This site on a bacterial cupin domain-containing protein is crowded with charge. Glutamates and arginines lie close together across strands, loops and a helix, leaving a binder little nonpolar surface to grip and many polar groups to satisfy. All structures and binding effects here are computed, not measured.

Target sequence: MRKVDVLAAFERITEPWDPRVAAQLNGQHVRLARLRGAFVWHRHEHEDELFYVVRGQLRIEFRDRSVELGENELLVVPRGVEHRPVAEPEALVMLFEPASTVNTGDVRNEHTVREPRRLDPEEGRQ

Starting minibinder: SPEERARLRAEIRAQISGLYRAAAAIGKRAYDEGRPPSPEQKREQERILREIDVHEAQARALQ

Computed backbone of the complex, before any changes:
Amino acid sequence: MRKVDVLAAFERITEPWDPRVAAQLNGQHVRLARLRGAFVWHRHEHEDELFYVVRGQLRIEFRDRSVELGENELLVVPRGVEHRPVAEPEALVMLFEPASTVNTGDVRNEHTVREPRRLDPEEGRQ
Amino acid sequence: SPEERARLRAEIRAQISGLYRAAAAIGKRAYDEGRPPSPEQKREQERILREIDVHEAQARALQ
């Protein structure tokens, strides 16, 4: 059982679009990611995905509307729903989703991370 | 002292939060106007992000 200081973890996650696994529970991941600019339109056929904003502001675009999330706000994007997260210029985001979730969903591009790395084994100990 | 380091980290974290709010406000203004950020707005956002990087490095050094 291990405490994670989320803000300290983000101090060590310096690259955008590089999700790191902060915790695992019930077959799901808590992932931390630095989001910068517009992502790709995508969907997760079999996974619901929770976005929680730790810092900054995230706009989640849907084809018919968008939802803006500020600090300490969250939204669940249901499986099958096409969406595009947009951070202007950057947001620190916590994700909660099944371990199987690929960040670009049904799309493959330069940002695709199939198996996000854990936070360094030693980073959360301090 | 550990208490002094914790206080300094909290101050730095508050500064970072304010910087993120400032950068986000620039993006929101552009979005509300129906356009991407202007070159001037992007330069200011980049300046703020660099300032955040400096503060993050300072916070790391106090762990």

The 63-residue binder meets the target with two helices. Each step is compared with the baseline, the best design up to that point.

## Step 1: K28N + R60N

K28N + R60N is predicted to make the binder less potent than the start. On helix 1, K28 pairs with target E68, whereas N28 rests against target R59. On helix 2, R60 hydrogen-bonds to the backbone of target E11, but N60 finds no lasting partner. The binder shifts, and its R13 loses salt bridges to target D5 and E11. Either swap could be responsible.

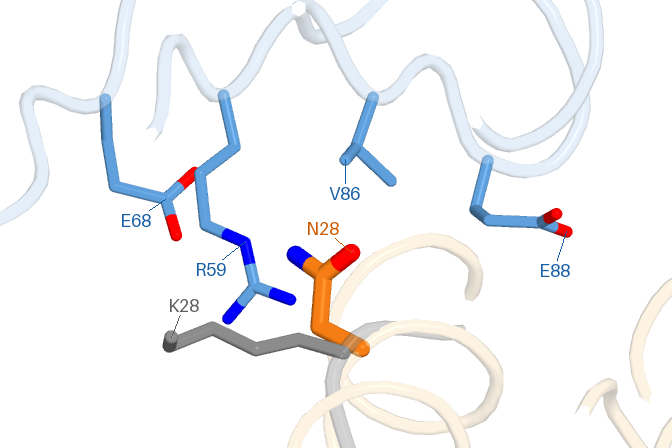
K28N near target R59, E68, V86 and E88, with the old binder laid onto the new pose (old side chain gray, new orange, target residues blue). The close-ups each come from a single predicted structure, whose polar contacts are dashed; a bond that most other predictions lack is treated as absent in the text.

## Step 2: Q45W

With Q45W, the binder is expected to hold the target far more loosely. Q45 on helix 2 lies against P89 in a target loop, and the variant has no reliably modelled binding position. The indole may be too bulky for this spot.

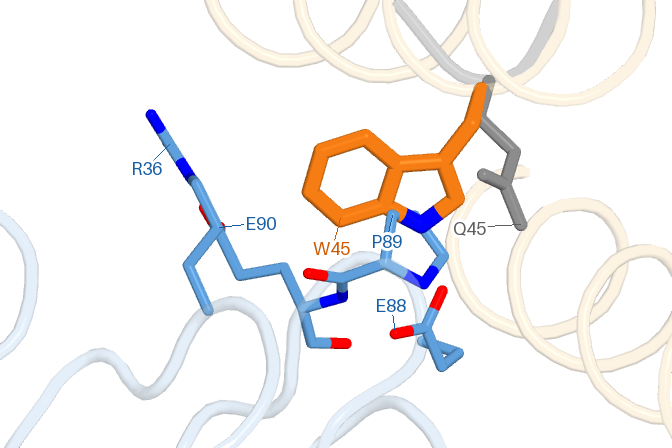
Q45W laid onto the earlier pose, with target R36, E88, P89 and E90.

## Step 3: Y20Q

For Y20Q, the predicted outcome is a large loss of affinity. Y20 on helix 1 hydrogen-bonds to target R34 and E90 while nestling among R55, G56, E90 and L92. The variant cannot be placed with confidence, plausibly because glutamine offers polar groups without a broad ring to cover this surface.

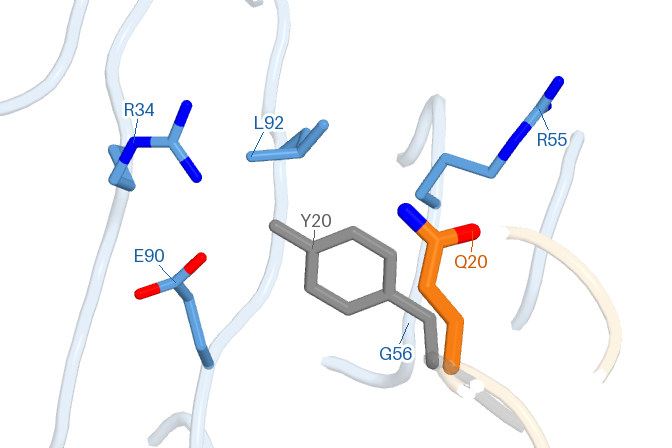
Y20Q laid onto the earlier pose, with target R34, R55, G56, E90 and L92.

## Step 4: S17Q

Relative to the baseline, S17Q seems to strongly disfavor the modelled complex. S17 on helix 1 sits against target R55 and hydrogen-bonds to target E71. No convincing arrangement emerges with glutamine, which is also polar but may be too long for so close an approach.

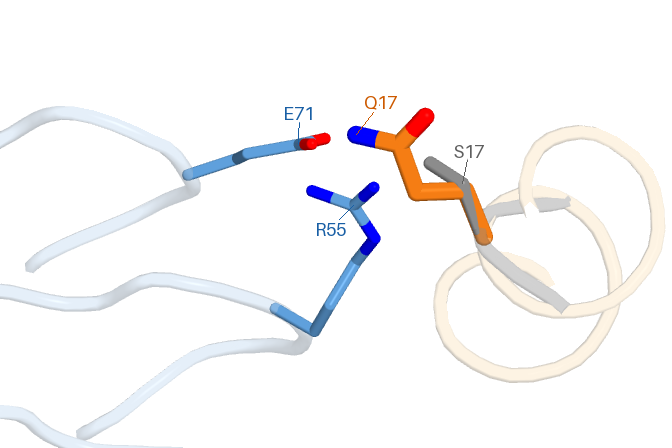
S17Q laid onto the earlier pose, with target R55 and E71.

## Step 5: P37V

P37V is predicted to make the binder more potent, and it joins the baseline. Both proline and valine touch target E88 from the loop between the binder's helices. Farther away, binder R60 shifts its packing from target E11 to the like-charged R12. These contacts do not readily explain the gain.

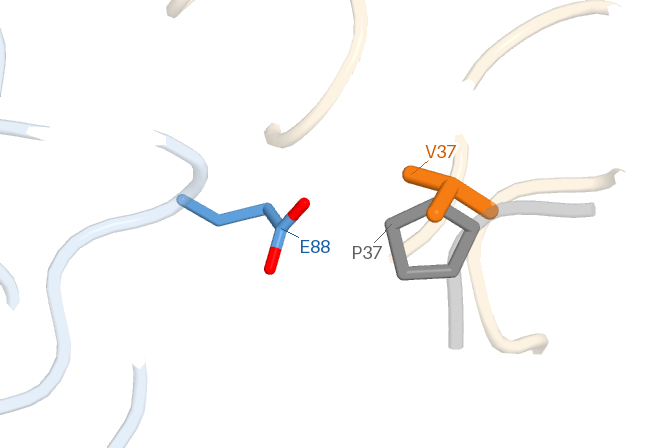
P37V beside target E88.

## Step 6: R13E

With R13E, computed binding is far looser. R13 on helix 1 forms salt bridges with target D5 and E11 and leans on target L7. The variant has no dependable pose, probably because the swap sets a negative charge against two acidic side chains.

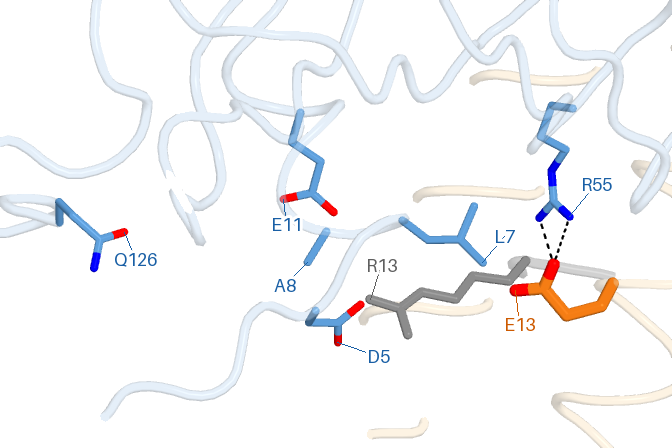
R13E with target D5, L7, A8, E11, R55 and Q126.

## Step 7: Y20H

The prediction for Y20H is a steep drop in affinity, with no trustworthy placement of the binder. Histidine keeps an aromatic ring, but a smaller one, and likely cannot reach target R34 and E90 as the tyrosine hydroxyl does. Aromatic character alone appears insufficient.

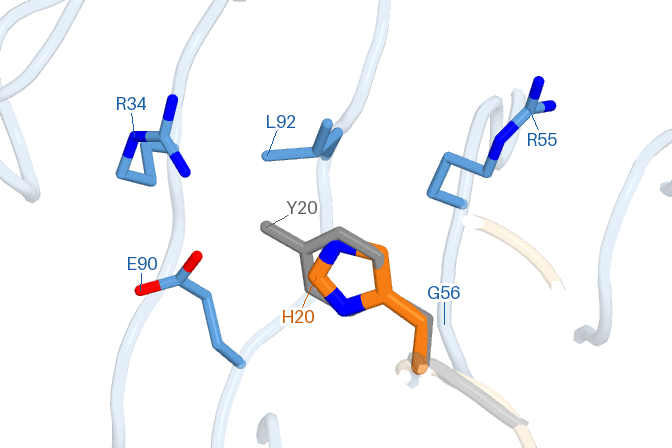
Y20H laid onto the earlier pose, with target R34, R55, G56, E90 and L92.

## Step 8: I52R

Against the baseline, I52R is predicted to favor complex formation and is carried forward. I52 on helix 2 has no consistent target partner, while R52 forms a salt bridge with target E90. That pairing apparently outweighs the nearby positive charges of target R34 and R36. Elsewhere, binder S17 loses its hydrogen bond to target E71, and the charge of binder R60 no longer crowds target R12.

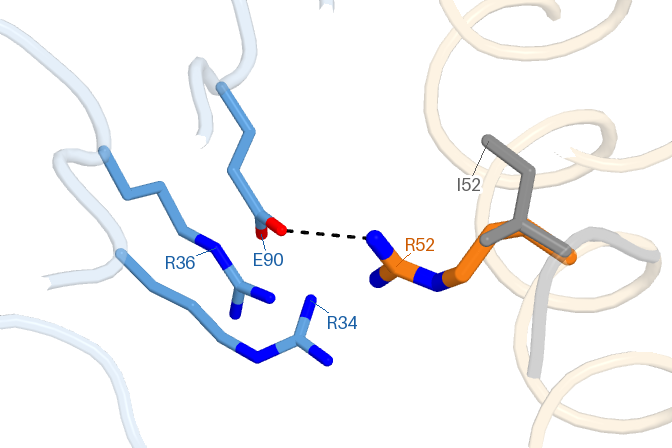
I52R with target R34, R36 and E90.

## Step 9: K28L + R60L

K28L + R60L is expected to leave the binder much less potent. In the baseline, K28 pairs with target E68, and R60 bonds to the backbone of target E11 while lying along E11 and R12. Leucine side chains can supply neither polar link, and the docking becomes uncertain. As in step 1, the two positions cannot be judged separately.

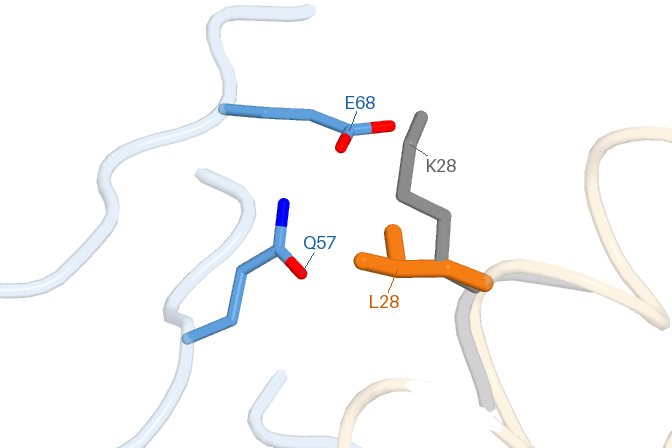
K28L laid onto the earlier pose, with target Q57 and E68.

## Step 10: K42T + R60M

With K42T + R60M, modelled binding is much looser. K42 on helix 2 forms a salt bridge with target E88 in this baseline, which neutral threonine cannot do. Methionine keeps much of R60's length but has no side-chain donor for the backbone of target E11. No credible pose results, and either loss, or the reduced positive charge overall, could be the cause.

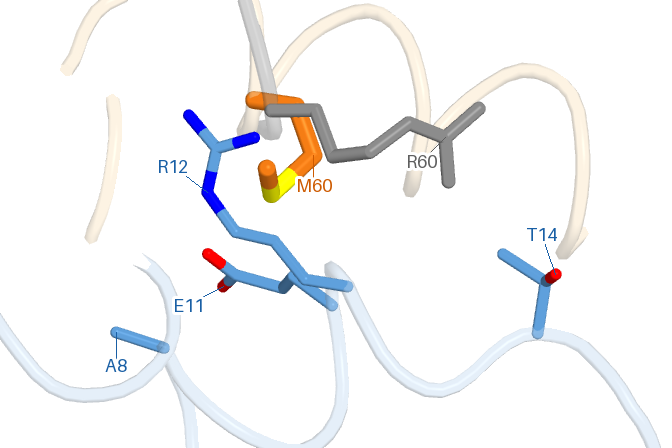
R60M laid onto the earlier pose, with target A8, E11, R12 and T14.

## Step 11: Q45F

For Q45F, the computed outcome is a large affinity loss. A rigid ring replaces the glutamine resting on target P89, and the binder's position is again unresolved. Together with Q45W, this suggests that large aromatics fit poorly beside that loop.

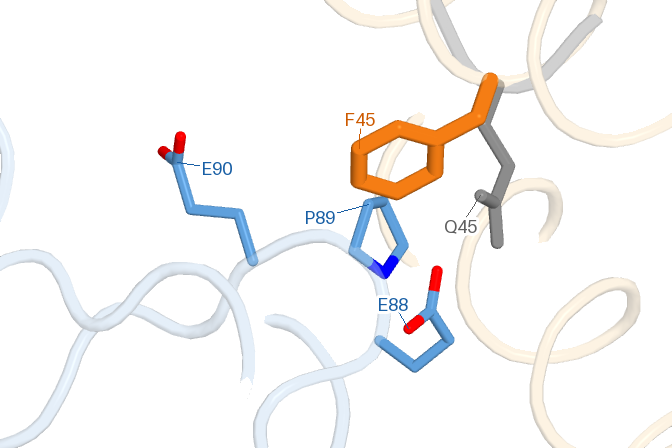
Q45F laid onto the earlier pose, with target E88, P89 and E90.

## Step 12: A23I

Compared with the baseline, A23I strongly disfavors complex formation in the prediction. Both residues touch target P89 from helix 1. With isoleucine, however, binder Y20 loses packing against target G56 and E90, and binder K28 loses its bridge to target E68. The branched side chain may act as a wedge, keeping its own contact while disturbing others along the helix.

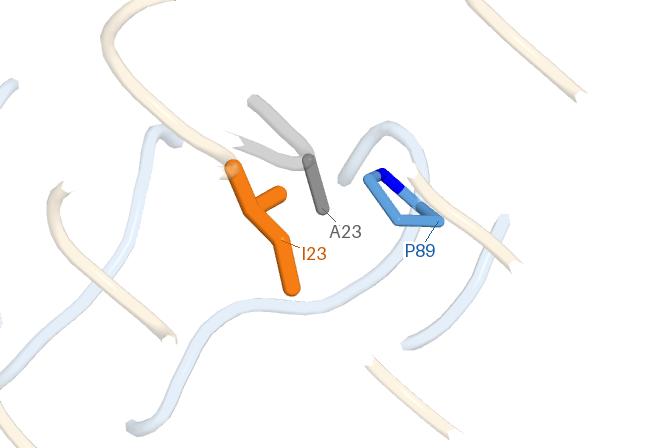
A23I beside target P89.

## Step 13: A24S + G27T

A24S + G27T is predicted to make the binder more potent, and both swaps enter the baseline. On helix 1, A24 only grazes target G56, Q57, E88 and P89, and G27 only brushes E88. Now S24 hydrogen-bonds to the backbone of target Q57, while T27 rests on target E88 and bonds to its backbone. Short hydroxyl side chains seem suited to this narrow gap, though neither swap is tested alone.

Binder Y31 also gains hydrogen bonds to target R59 and E88. Target E68 loses both its salt bridge with binder K28 and its like-charged neighbor, binder D32, while binder V37 leaves target E88.

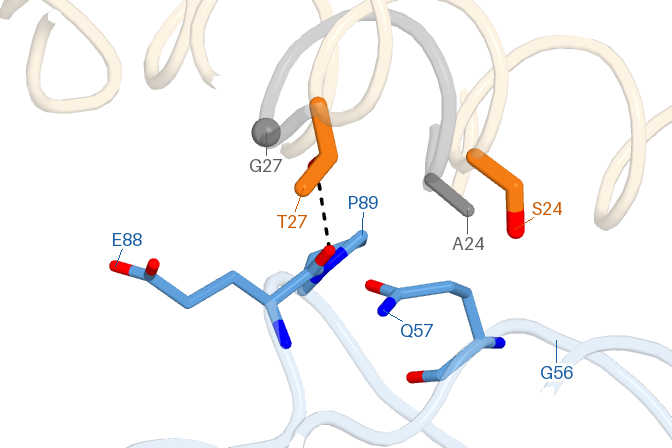
A24S + G27T with target G56, Q57, E88 and P89.

## Step 14: R13Y + Q45V

With R13Y + Q45V, the expected grip on the target is far looser. Y13 still touches target L7, but a hydrogen bond to E11 replaces the salt bridges to D5 and E11. V45 keeps glutamine's contact with target P89. Binder S24 and Y31 lose their hydrogen bonds, although some earlier contacts return. The missing charge is a plausible contributor, consistent with step 6, but valine may share the blame.

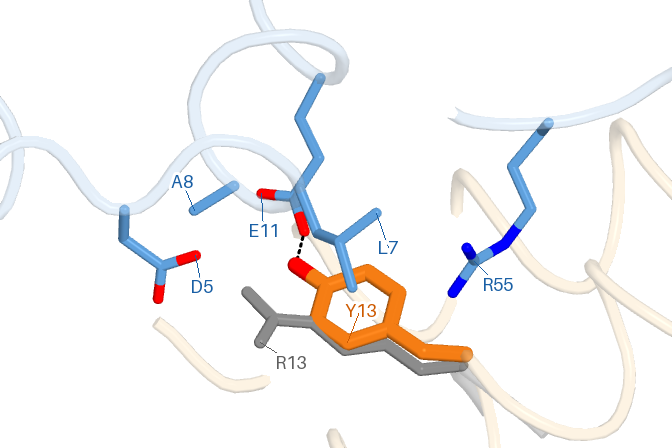
R13Y with target D5, L7, A8, E11 and R55.

## Step 15: Y31M + R52K

For Y31M + R52K, the predicted outcome is a loss of affinity. M31 on helix 1 still touches target E68, but gives up tyrosine's packing against target R59 and its hydrogen bonds to R59 and E88. K52 preserves the bridge to target E90, still near R34 and R36, while binder E56 comes close to the like-charged E90. The contacts change more at position 31, but neither swap is isolated.

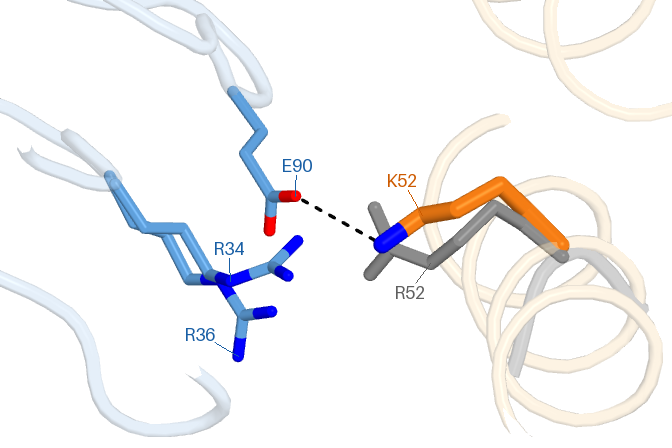
R52K with target R34, R36 and E90.

## Step 16: Y20S

Relative to the baseline, Y20S is computed to weigh heavily against complex formation, and no reliable pose is found. Serine retains a hydroxyl, but presumably holds it too far from target R34 and E90 and leaves the surface around R55, G56 and L92 uncovered.

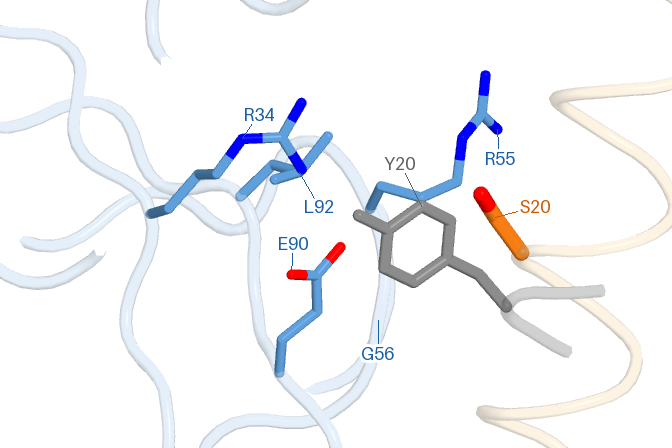
Y20S laid onto the earlier pose, with target R34, R55, G56, E90 and L92.

## Step 17: S24Q

S24Q is predicted to make the binder less potent, so serine stays. Q24 lies against target Q57 but loses the hydrogen bond to its backbone. The longer side chain probably carries its polar group beyond the spot that serine's hydroxyl occupies.

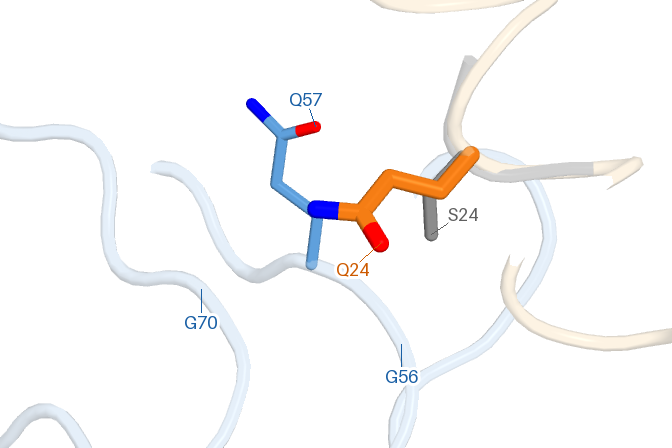
S24Q with target G56, Q57 and G70.

## What this target wants

The best design is the one from step 13, carrying A24S + G27T + P37V + I52R. It has a confidently modelled interface and is predicted to bind far better than the start.

Final sequence: SPEERARLRAEIRAQISGLYRAASAITKRAYDEGRPVSPEQKREQERILRERDVHEAQARALQ

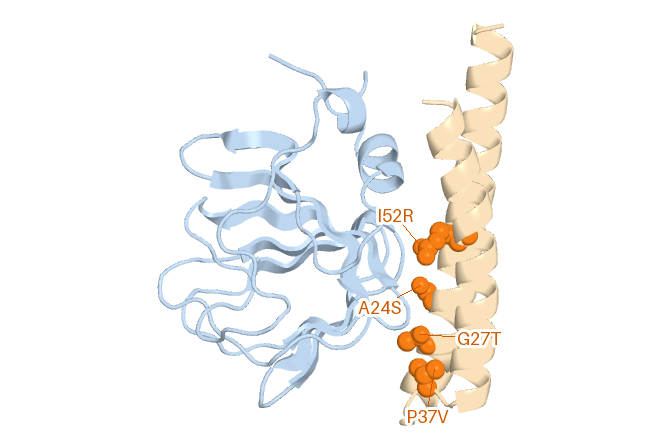
The whole final complex, with the target pale blue, the binder pale orange and side chains that differ from the start as orange spheres.

On binder helix 1, the predictions favor R13 facing target D5 and E11, and Y20 reaching target R34 and E90. Tyrosine seems to need both its ring and its hydroxyl, since glutamine, histidine and serine all fall far short. Where this helix runs close to the target, small side chains are preferred: S17, A23, and the S24 and T27 pair that bonds to target backbone.

Beyond that helix, they favor binder V37 in the loop, for reasons that remain unclear, and R52 paired with target E90. Binder Y31 and R60 are sensible to keep for their hydrogen bonds, though the evidence comes only from paired swaps. The salt bridge from binder K28 appears dispensable, as the best design lacks it.

The predictions argue against an acid at binder position 13, extra bulk at 17, 23 or 24, and a large aromatic in place of Q45. Overall, they favor long charged side chains that reach opposite charges, a well-seated tyrosine, and short polar groups where the target's backbone is within reach.